The target was a GreA/GreB family elongation factor from Ramlibacter, represented by this sequence: MDAVNLGERTLTELDFGRLSQLREVQTSFQFSTLLDRADVVEPLLAPCDVVTMYAQVDLEDVATGRRHRFVLCYPGQTEPREGYISVLSPVGMALIGLRVGAVAQWHSPSGQPCKARVMAVSRIAQFSA

The starting binder was an antibody Fv: VH: QVHLVQSGAEVKKPGASVKVSCKASGYDITGRLLHWVRQAPGQRLEWMGWIFAKAGKTRYSQKFQDRVTITRDTSASTAYMELSSLRSEDTAVYYCALLLHRNNEIIGAIWGQGTMVTVSS VL: DIVMTQSPDSLAVSLGERATINCKSSQNLFNSSNQRNGLAWYQQKPGQPPKLLFYWASTRASGVPDRFSGSGSGTDFTLTISSLQAEDVAVYYCHQYYSKSRTFGGGTKVEIK

In silico complex, binder last:
């Protein structure tokens, strides 16, 4: 496995608290490991370029340069036409807590490795309150 | 209001361990980072680590990581800091602390009253 | 660990005069992603726990008098008391929370001349 995702994730107190509760109900080795390795920060001390819950994330495929846009959400809030993906999806888990410039890495349903660079992060205001 | 009340002063011999408690009232602290900081007489403050009580997650200062353990009892709204293999230079006042914030600003830092730990032979 | 160095170690200032406290970090504390410096200032009076004065280097915490100001960026930071009052006699600490292993400066003792 490439060392690209060896940096730890950065989660706000709020996101970490909610994701820890989600782990109690829906868990996997990957999700548990993600949370166990995460750094946690006070709300006003969090970097603004961190992929938080409800962040809009612009990605660029490392191999092809193809661009994608997603919004991270909790299970049950997905909306494919608007790019809303579950944090528990392979892409969602690869993104949560990364910062602009980091490379997200996951496997497709067929098992192929996927890599994309986080190009931009923005907040959807109606969900950030 | 939020209050952090710590356990009383302790006198220990070198090589022993000490466990200091920090009980919170007036606020659910399980969703906050609770920090432990010490100060030897006449010395600077030293950050020791934090705990996020809801999940029991901790982070330790590199200086203390081999000797410090921070734990919690969420039903008692209490965190604990245990320092092992005590030396005379561990003589200090030990504090727990958290940042208090509202929406978009930090409105203060809340500190426990401090616990004096004296290590003497 | 990021080393925080304060100067002077102590200073004596006449009532109503300006007190200036400097803090230097061994690493750049500026976070380009949020355009903020991960630095705080604390005031500690004898026998008391510290009191937060500033975070993000220059953002005033609630209840801190206007005579206090925080400034600087990168590796060099300053706490200024524009007109020293009797109640300002204390030790002042800078504190970095930029890295995961947070550290404090050695302190600057402010006294009345």
């Amino acid at each position: 496995m490439d060392a690209v995702n060896l940096g730890e994730r950065t989660l706000t107190e709020l996101d970490f608290g909610r994701l820890s509760q989600l782990r109690e109900v829906q868990t996997s080795f990957q999700f548990s490991t993600l949370l166990d390795r995460a750094d946690v920060v006070e709300p006003l001390l969090a970097p603004c370029d961190v992929v938080t819950m409800y962040a809009q994330v612009d990605l660029e495929d490392v191999a092809t340069g193809r661009r994608h846009r997603f919004v991270l959400c909790y299970p049950g809030q997905t909306e494919p036409r608007e790019g809303y993906i579950s944090v528990l999806s392979p892409v969602g888990m690869a993104l949560i807590g990364l910062r602009v410039g980091a490379v997200a890495q996951w496997h497709s349903p067929s098992g192929q490795p996927c890599k994309a660079r986080v190009m931009a992060v923005s907040r959807i205001a109606q969900f950030s309150a | 209001q939020v209050h952090l009340v710590q356990s009383g002063a302790e006198v220990k011999k070198p090589g022993a361990s000490v466990k200091v408690s920090c009980k919170a009232s007036g606020y659910d602290i399980t969703g906050r980072l609770l920090h432990w900081v010490r100060q030897a007489p006449g010395q600077r403050l030293e950050w020791m680590g934090w705990i996020f009580a809801k999940a029991g997650k901790t982070r330790y200062s590199q200086k203390f990581q081999d000797r410090v353990t921070i734990t919690r009892d969420t039903s008692a709204s209490t965190a604990y800091m245990e320092l092992s293999s005590l030396r005379s230079e561990d003589t200090a006042v030990y504090y727990c602390a958290l940042l208090l914030h509202r929406n978009n600003e930090i409105i203060g830092a809340i500190w426990g009253q401090g616990t004096m730990v004296t290590v003497s032979s | 660990d990021i080393v925080m160095t304060q100067s002077p170690d102590s200073l004596a200032v006449s009532l109503g005069e300006r007190a200036t406290i400097n803090c230097k970090s061994s690493q750049n504390l500026f976070n380009s992603s949020n355009q903020r410096n991960g630095l705080a200032w604390y005031q500690q009076k004898p026998g008391q726990p510290p009191k937060l004065l500033f975070y993000w280097a220059s953002t005033r915490a609630s209840g801190v008098p206007d005579r206090f100001s925080g400034s600087g960026s990168g590796t060099d930071f300053t706490l200024t008391i524009s007109s020293l009052q009797a109640e300002d006699v204390a030790v002042y600490y800078c504190h970095q929370y930029y890295s995961k292993s947070r550290t404090f400066g050695g302190g600057t003792k402010v006294e009345i001349k």

All structures and binding outcomes described here were computed rather than measured. Residues are numbered sequentially along each chain; those of the antibody are marked VH or VL, and unmarked residues belong to the target.

The site combined a helical face bearing E13, F16 and G17 with the stretch from D36 to D49, where acidic and hydrophobic residues were interspersed. In the starting model, salt bridges joined VH R32 to E13, VH R59 to E8 and D39, VL K100 to E8, and VL R102 to E42, while nonpolar side chains covered F16, V40, L44 and L45. Each candidate was made from, and compared with, the best design so far, termed the parent sequence.

The first candidate carried VL S33T, at a CDR-L1 serine that lay against D49 and hydrogen-bonded to it. Relative to the parent sequence, predicted affinity was neither appreciably raised nor lowered, and the substitution was not kept. Threonine made the same contacts, suggesting that its hydroxyl served equally well and its extra methyl group added little.

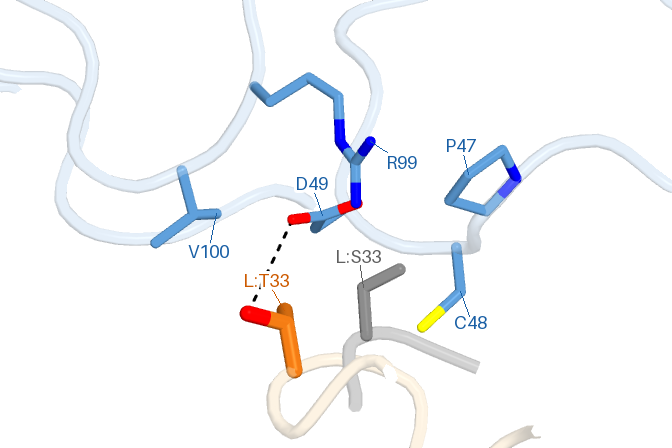
VL S33T near P47, C48 and D49, with the old side chain in gray, the new one in orange and target residues in blue. Throughout, dashed lines are the polar contacts of just the one model drawn; the text goes by what most predictions agree on, which may be fewer bonds.

VH R59E/VL S33D replaced both that serine and the CDR-H2 arginine that paired with E8 and D39. The predicted affinity conferred by the pair trailed that of the parent sequence. No reliable pose was obtained, so the new contacts were unknown. Both substitutions put a carboxylate where acidic target residues had been engaged, making repulsion a plausible cause, although their effects could not be separated.

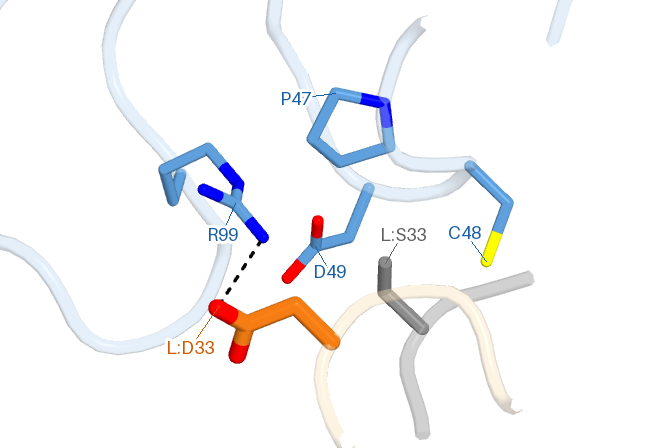
VL S33D with P47, C48, D49 and R99.

VH G31Q added a side chain at a CDR-H1 glycine that only grazed E13. It left the modelled strength of the interaction essentially alone and was not retained. The glutamine remained marginal to E13, and a contact gained elsewhere, between VH K54 and Q21, brought no evident benefit.

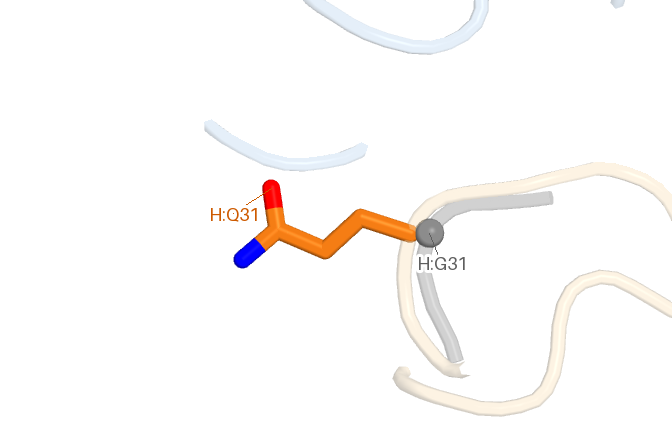
VH G31Q, with no target residue near enough to be drawn.

VH W50V/K54L altered two CDR-H2 residues, a tryptophan resting on V40 and a lysine in glancing contact with G17 and Q21. Benchmarked against the parent sequence, this candidate ranked lower for predicted binding. Its placement on the target was too uncertain for contacts to be read. The much smaller valine may have left V40 poorly covered, but a cost from the leucine could not be excluded.

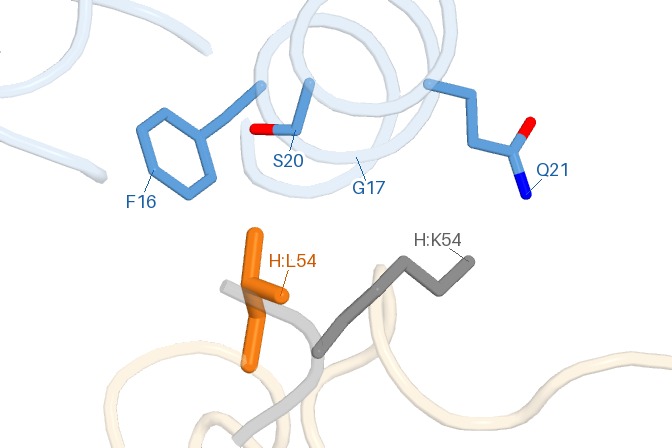
VH K54L beside F16, G17, S20 and Q21.

The next candidate was VH K54E/VH L100I/VL N31D. The lysine lay at the margin of G17 and Q21, the CDR-H3 leucine had no lasting target contact, and the CDR-L1 asparagine brushed P47 and R99. For this variant, computed affinity rose, and it became the parent sequence. VH E54 hydrogen-bonded to Q21, VH I100 stayed out of contact, and VL D31 formed a salt bridge with R99. The new polar interactions probably outweighed the proximity of VL D31 to the like-charged D49, though no single substitution could be credited.

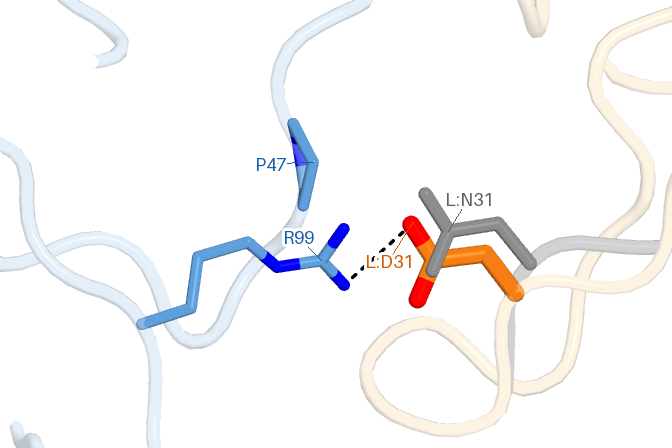
VL N31D with P47 and R99.

VH L99F/VL N34R enlarged a CDR-H3 leucine seated against E42 and L45 and a CDR-L1 asparagine lying on P47 and C48. Relative to the parent sequence, predicted affinity was lowered. VH F99 kept contact with E42 but not L45, while VL R34 kept C48, lost P47 and approached the positively charged R123. Poorer packing, charge repulsion or both could have been responsible.

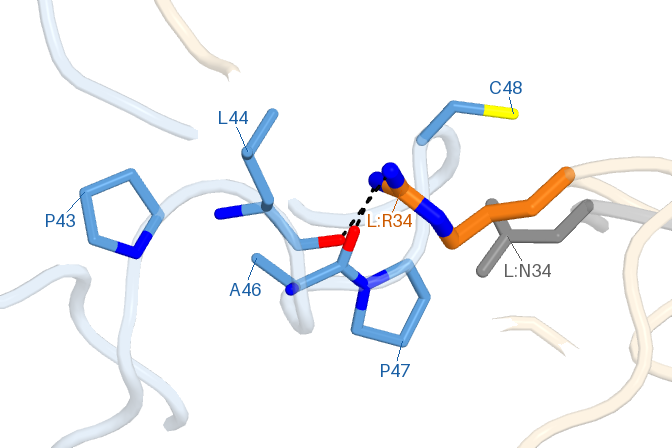
VL N34R alongside P43, L44, A46, P47 and C48.

VH A53P/VL N34R again replaced the asparagine on P47 and C48, this time together with a CDR-H2 alanine that had no persistent target contact. The predicted affinity conferred by this pair exceeded that of the parent sequence, and both substitutions were carried forward. Here VL R34 hydrogen-bonded to the backbone of P43 and A46 while resting on C48, and VL D31 gained contact with P47. Arginine's long side chain and multiple donors suit exposed carbonyl oxygens, and VH P53, though not in contact, may have stiffened its loop. The differing results with VL R34 suggested that the accompanying substitution mattered.

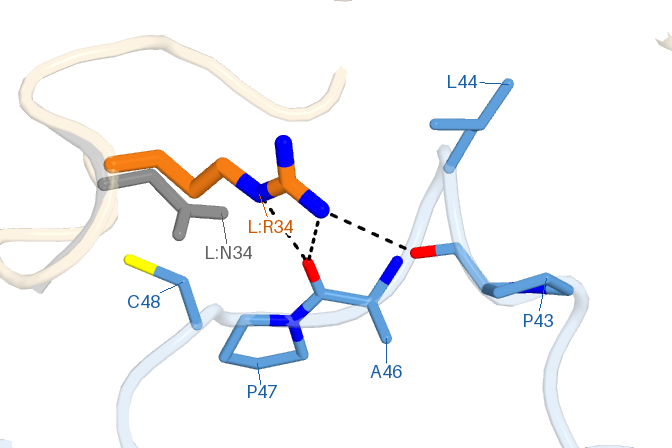
VL N34R and the target segment containing P43, A46 and C48.

VL A61V changed a CDR-L2 alanine that did not consistently touch the target. The substitution strengthened the predicted interaction and entered the parent sequence. Valine made no stable contact either, so the contacts did not explain the gain.

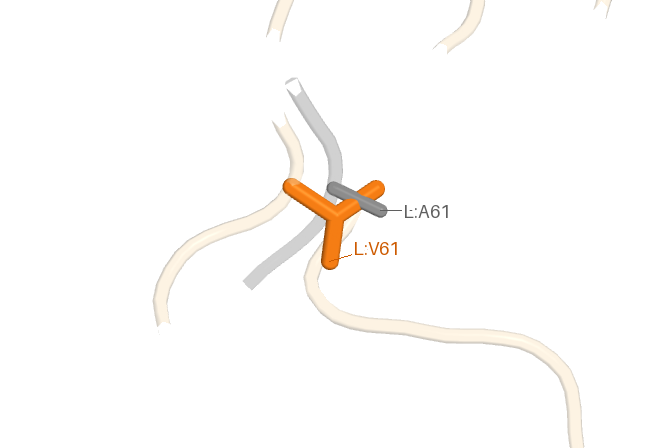
VL A61V, with no target residue within drawing distance.

VH L99F/I107T replaced the leucine on E42 and L45 along with a CDR-H3 isoleucine that lacked regular target contact. Benchmarked against the parent sequence, the candidate ranked far lower for predicted binding. VH F99 still reached both residues, and VH T107 engaged none. Contacts of VH L33 with E42 and of VL S33 with C48 were lost, while VH H101 gained P43 and VH N104 gained L44. These scattered shifts hinted that the bulkier ring, the more polar threonine or both had disturbed the seating of CDR-H3.

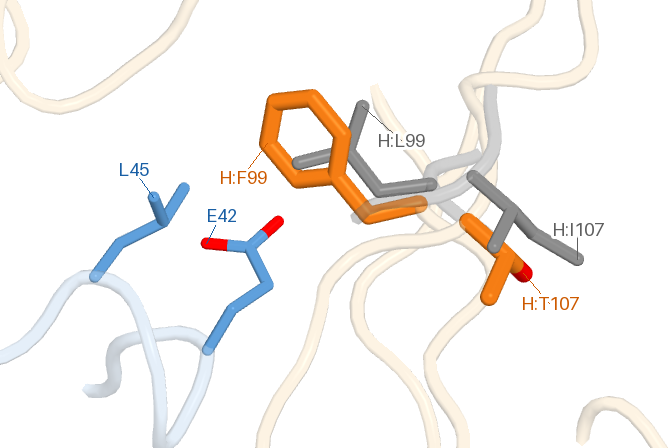
VH L99F/I107T with E42 and L45.

VL S33E replaced a serine that by now fitted against C48 and D49, hydrogen-bonding to D49 and to the backbone of C48. For this variant, computed affinity fell sharply. The glutamate formed a salt bridge with R99 but kept none of the serine's contacts. Although VH H101 gained P43, VL D31 lost P47, VL R34 lost its bond to P43, and VL W56 lost A46. Given the earlier tolerance of threonine, the position appeared to favor a small hydroxyl-bearing residue, for which a new salt bridge was no substitute.

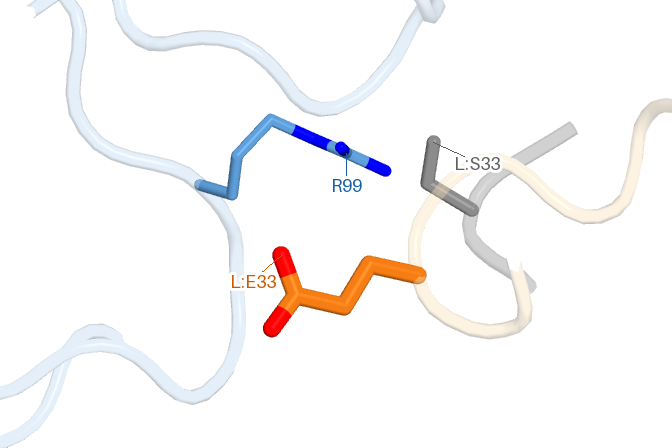
VL S33E with R99, the old binder superimposed on the new pose.

VL D31R reversed the charge of the aspartate that lay on P47 and paired with R99. Relative to the parent sequence, predicted affinity was greatly lowered. The arginine still touched P47 but placed a positive charge near R99, and among several other shifts VL S33 lost its hold on C48. Attraction had probably been exchanged for repulsion: although the site was largely acidic, the nearby basic residue seemed to set the preference here.

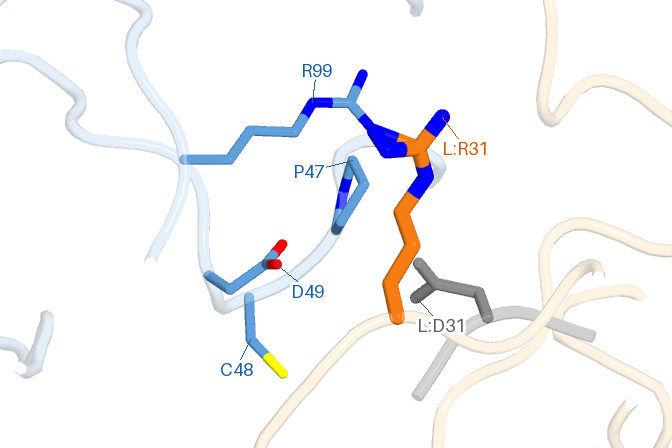
VL D31R near P47, C48, D49 and R99.

VH L99F/VH I107T/VL S101D changed the leucine on E42 and L45 and two residues without sustained contacts, the CDR-H3 isoleucine and a CDR-L3 serine. The predicted affinity conferred by the three trailed that of the parent sequence by a wide margin. Contacts at the substituted positions were unchanged, but VL S33 lost C48, and VL R34 lost its bond to P43 while gaining contact with P47. The VH pair had already fared very poorly alone, so VL D101 was not needed to account for the result.

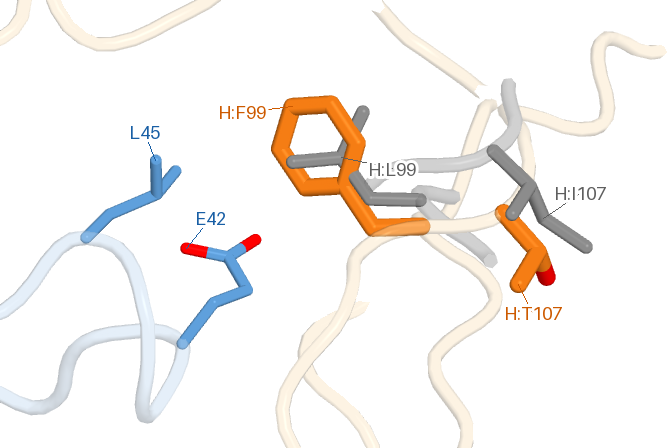
VH L99F/I107T beside E42 and L45.

VH N104S/VL S101D combined the same change at the noncontacting serine with replacement of a CDR-H3 asparagine that skimmed L44. The pair left predicted binding about where it was and was not adopted. VH S104 remained at the fringe of L44 and VL D101 found no steady partner, consistent with both positions being peripheral.

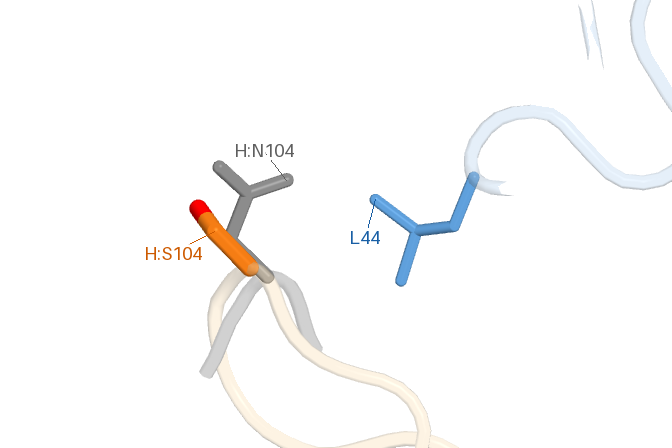
VH N104S with L44.

VH L99F/I106T replaced two CDR-H3 residues, the leucine on E42 and L45 and an isoleucine covering L44 and L45. Benchmarked against the parent sequence, this candidate ranked far lower for predicted binding. VH F99 scarcely reached E42, and VH T106 had no stable contact. VH I107 came to lie on L44, but losses extended to VH L33, VL D31 and VL S33. Reduced hydrophobic cover over the two target leucines was a likely cause, although the share due to each substitution was unresolved.

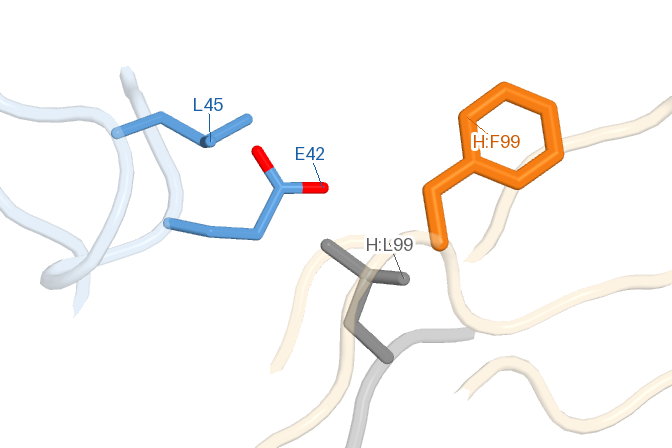
VH L99F with E42 and L45.

The best design overall carried VH A53P/K54E/L100I and VL N31D/N34R/A61V. It ranked far above the starting antibody for predicted binding, and its interface was modelled with confidence.

Its sequence was: VH: QVHLVQSGAEVKKPGASVKVSCKASGYDITGRLLHWVRQAPGQRLEWMGWIFPEAGKTRYSQKFQDRVTITRDTSASTAYMELSSLRSEDTAVYYCALLIHRNNEIIGAIWGQGTMVTVSS VL: DIVMTQSPDSLAVSLGERATINCKSSQNLFDSSRQRNGLAWYQQKPGQPPKLLFYWASTRVSGVPDRFSGSGSGTDFTLTISSLQAEDVAVYYCHQYYSKSRTFGGGTKVEIK

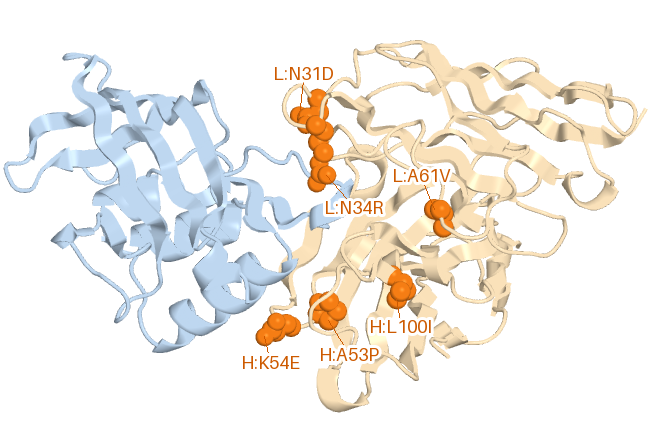
The whole final complex, with the target in pale blue, the binder in pale orange and side chains that differ from the start as orange spheres.

Taken together, the predictions favored a binder that met the target's acidic residues with basic ones: VH R32 at E13, VH R59 and VL K100 around E8 and D39, and VL R102 at E42. Aromatic side chains covered the nonpolar surface, with VH W50 on V40, VH F52 on F16, and VL Y55, VL W56 and VL Y97 on L45, although most of these positions were never varied. Aliphatic residues were favored at VH L99 and VH I106, beside L45. In CDR-L1, the preferred arrangement was an acid at VL position 31 facing R99, a small hydroxyl-bearing residue at VL position 33 beside C48 and D49, and an arginine at VL position 34 donating hydrogen bonds to the target backbone. That arginine, like VH E54 opposite Q21, was supported only in combination, whereas VL V61 helped on its own without a direct contact.

The predictions disfavored a positive charge at VL position 31 and an acid at VL position 33. They also went against every candidate containing VH L99F, though it was never tested alone, and against the combinations that removed VH W50, VH R59, VH I106 or VH I107.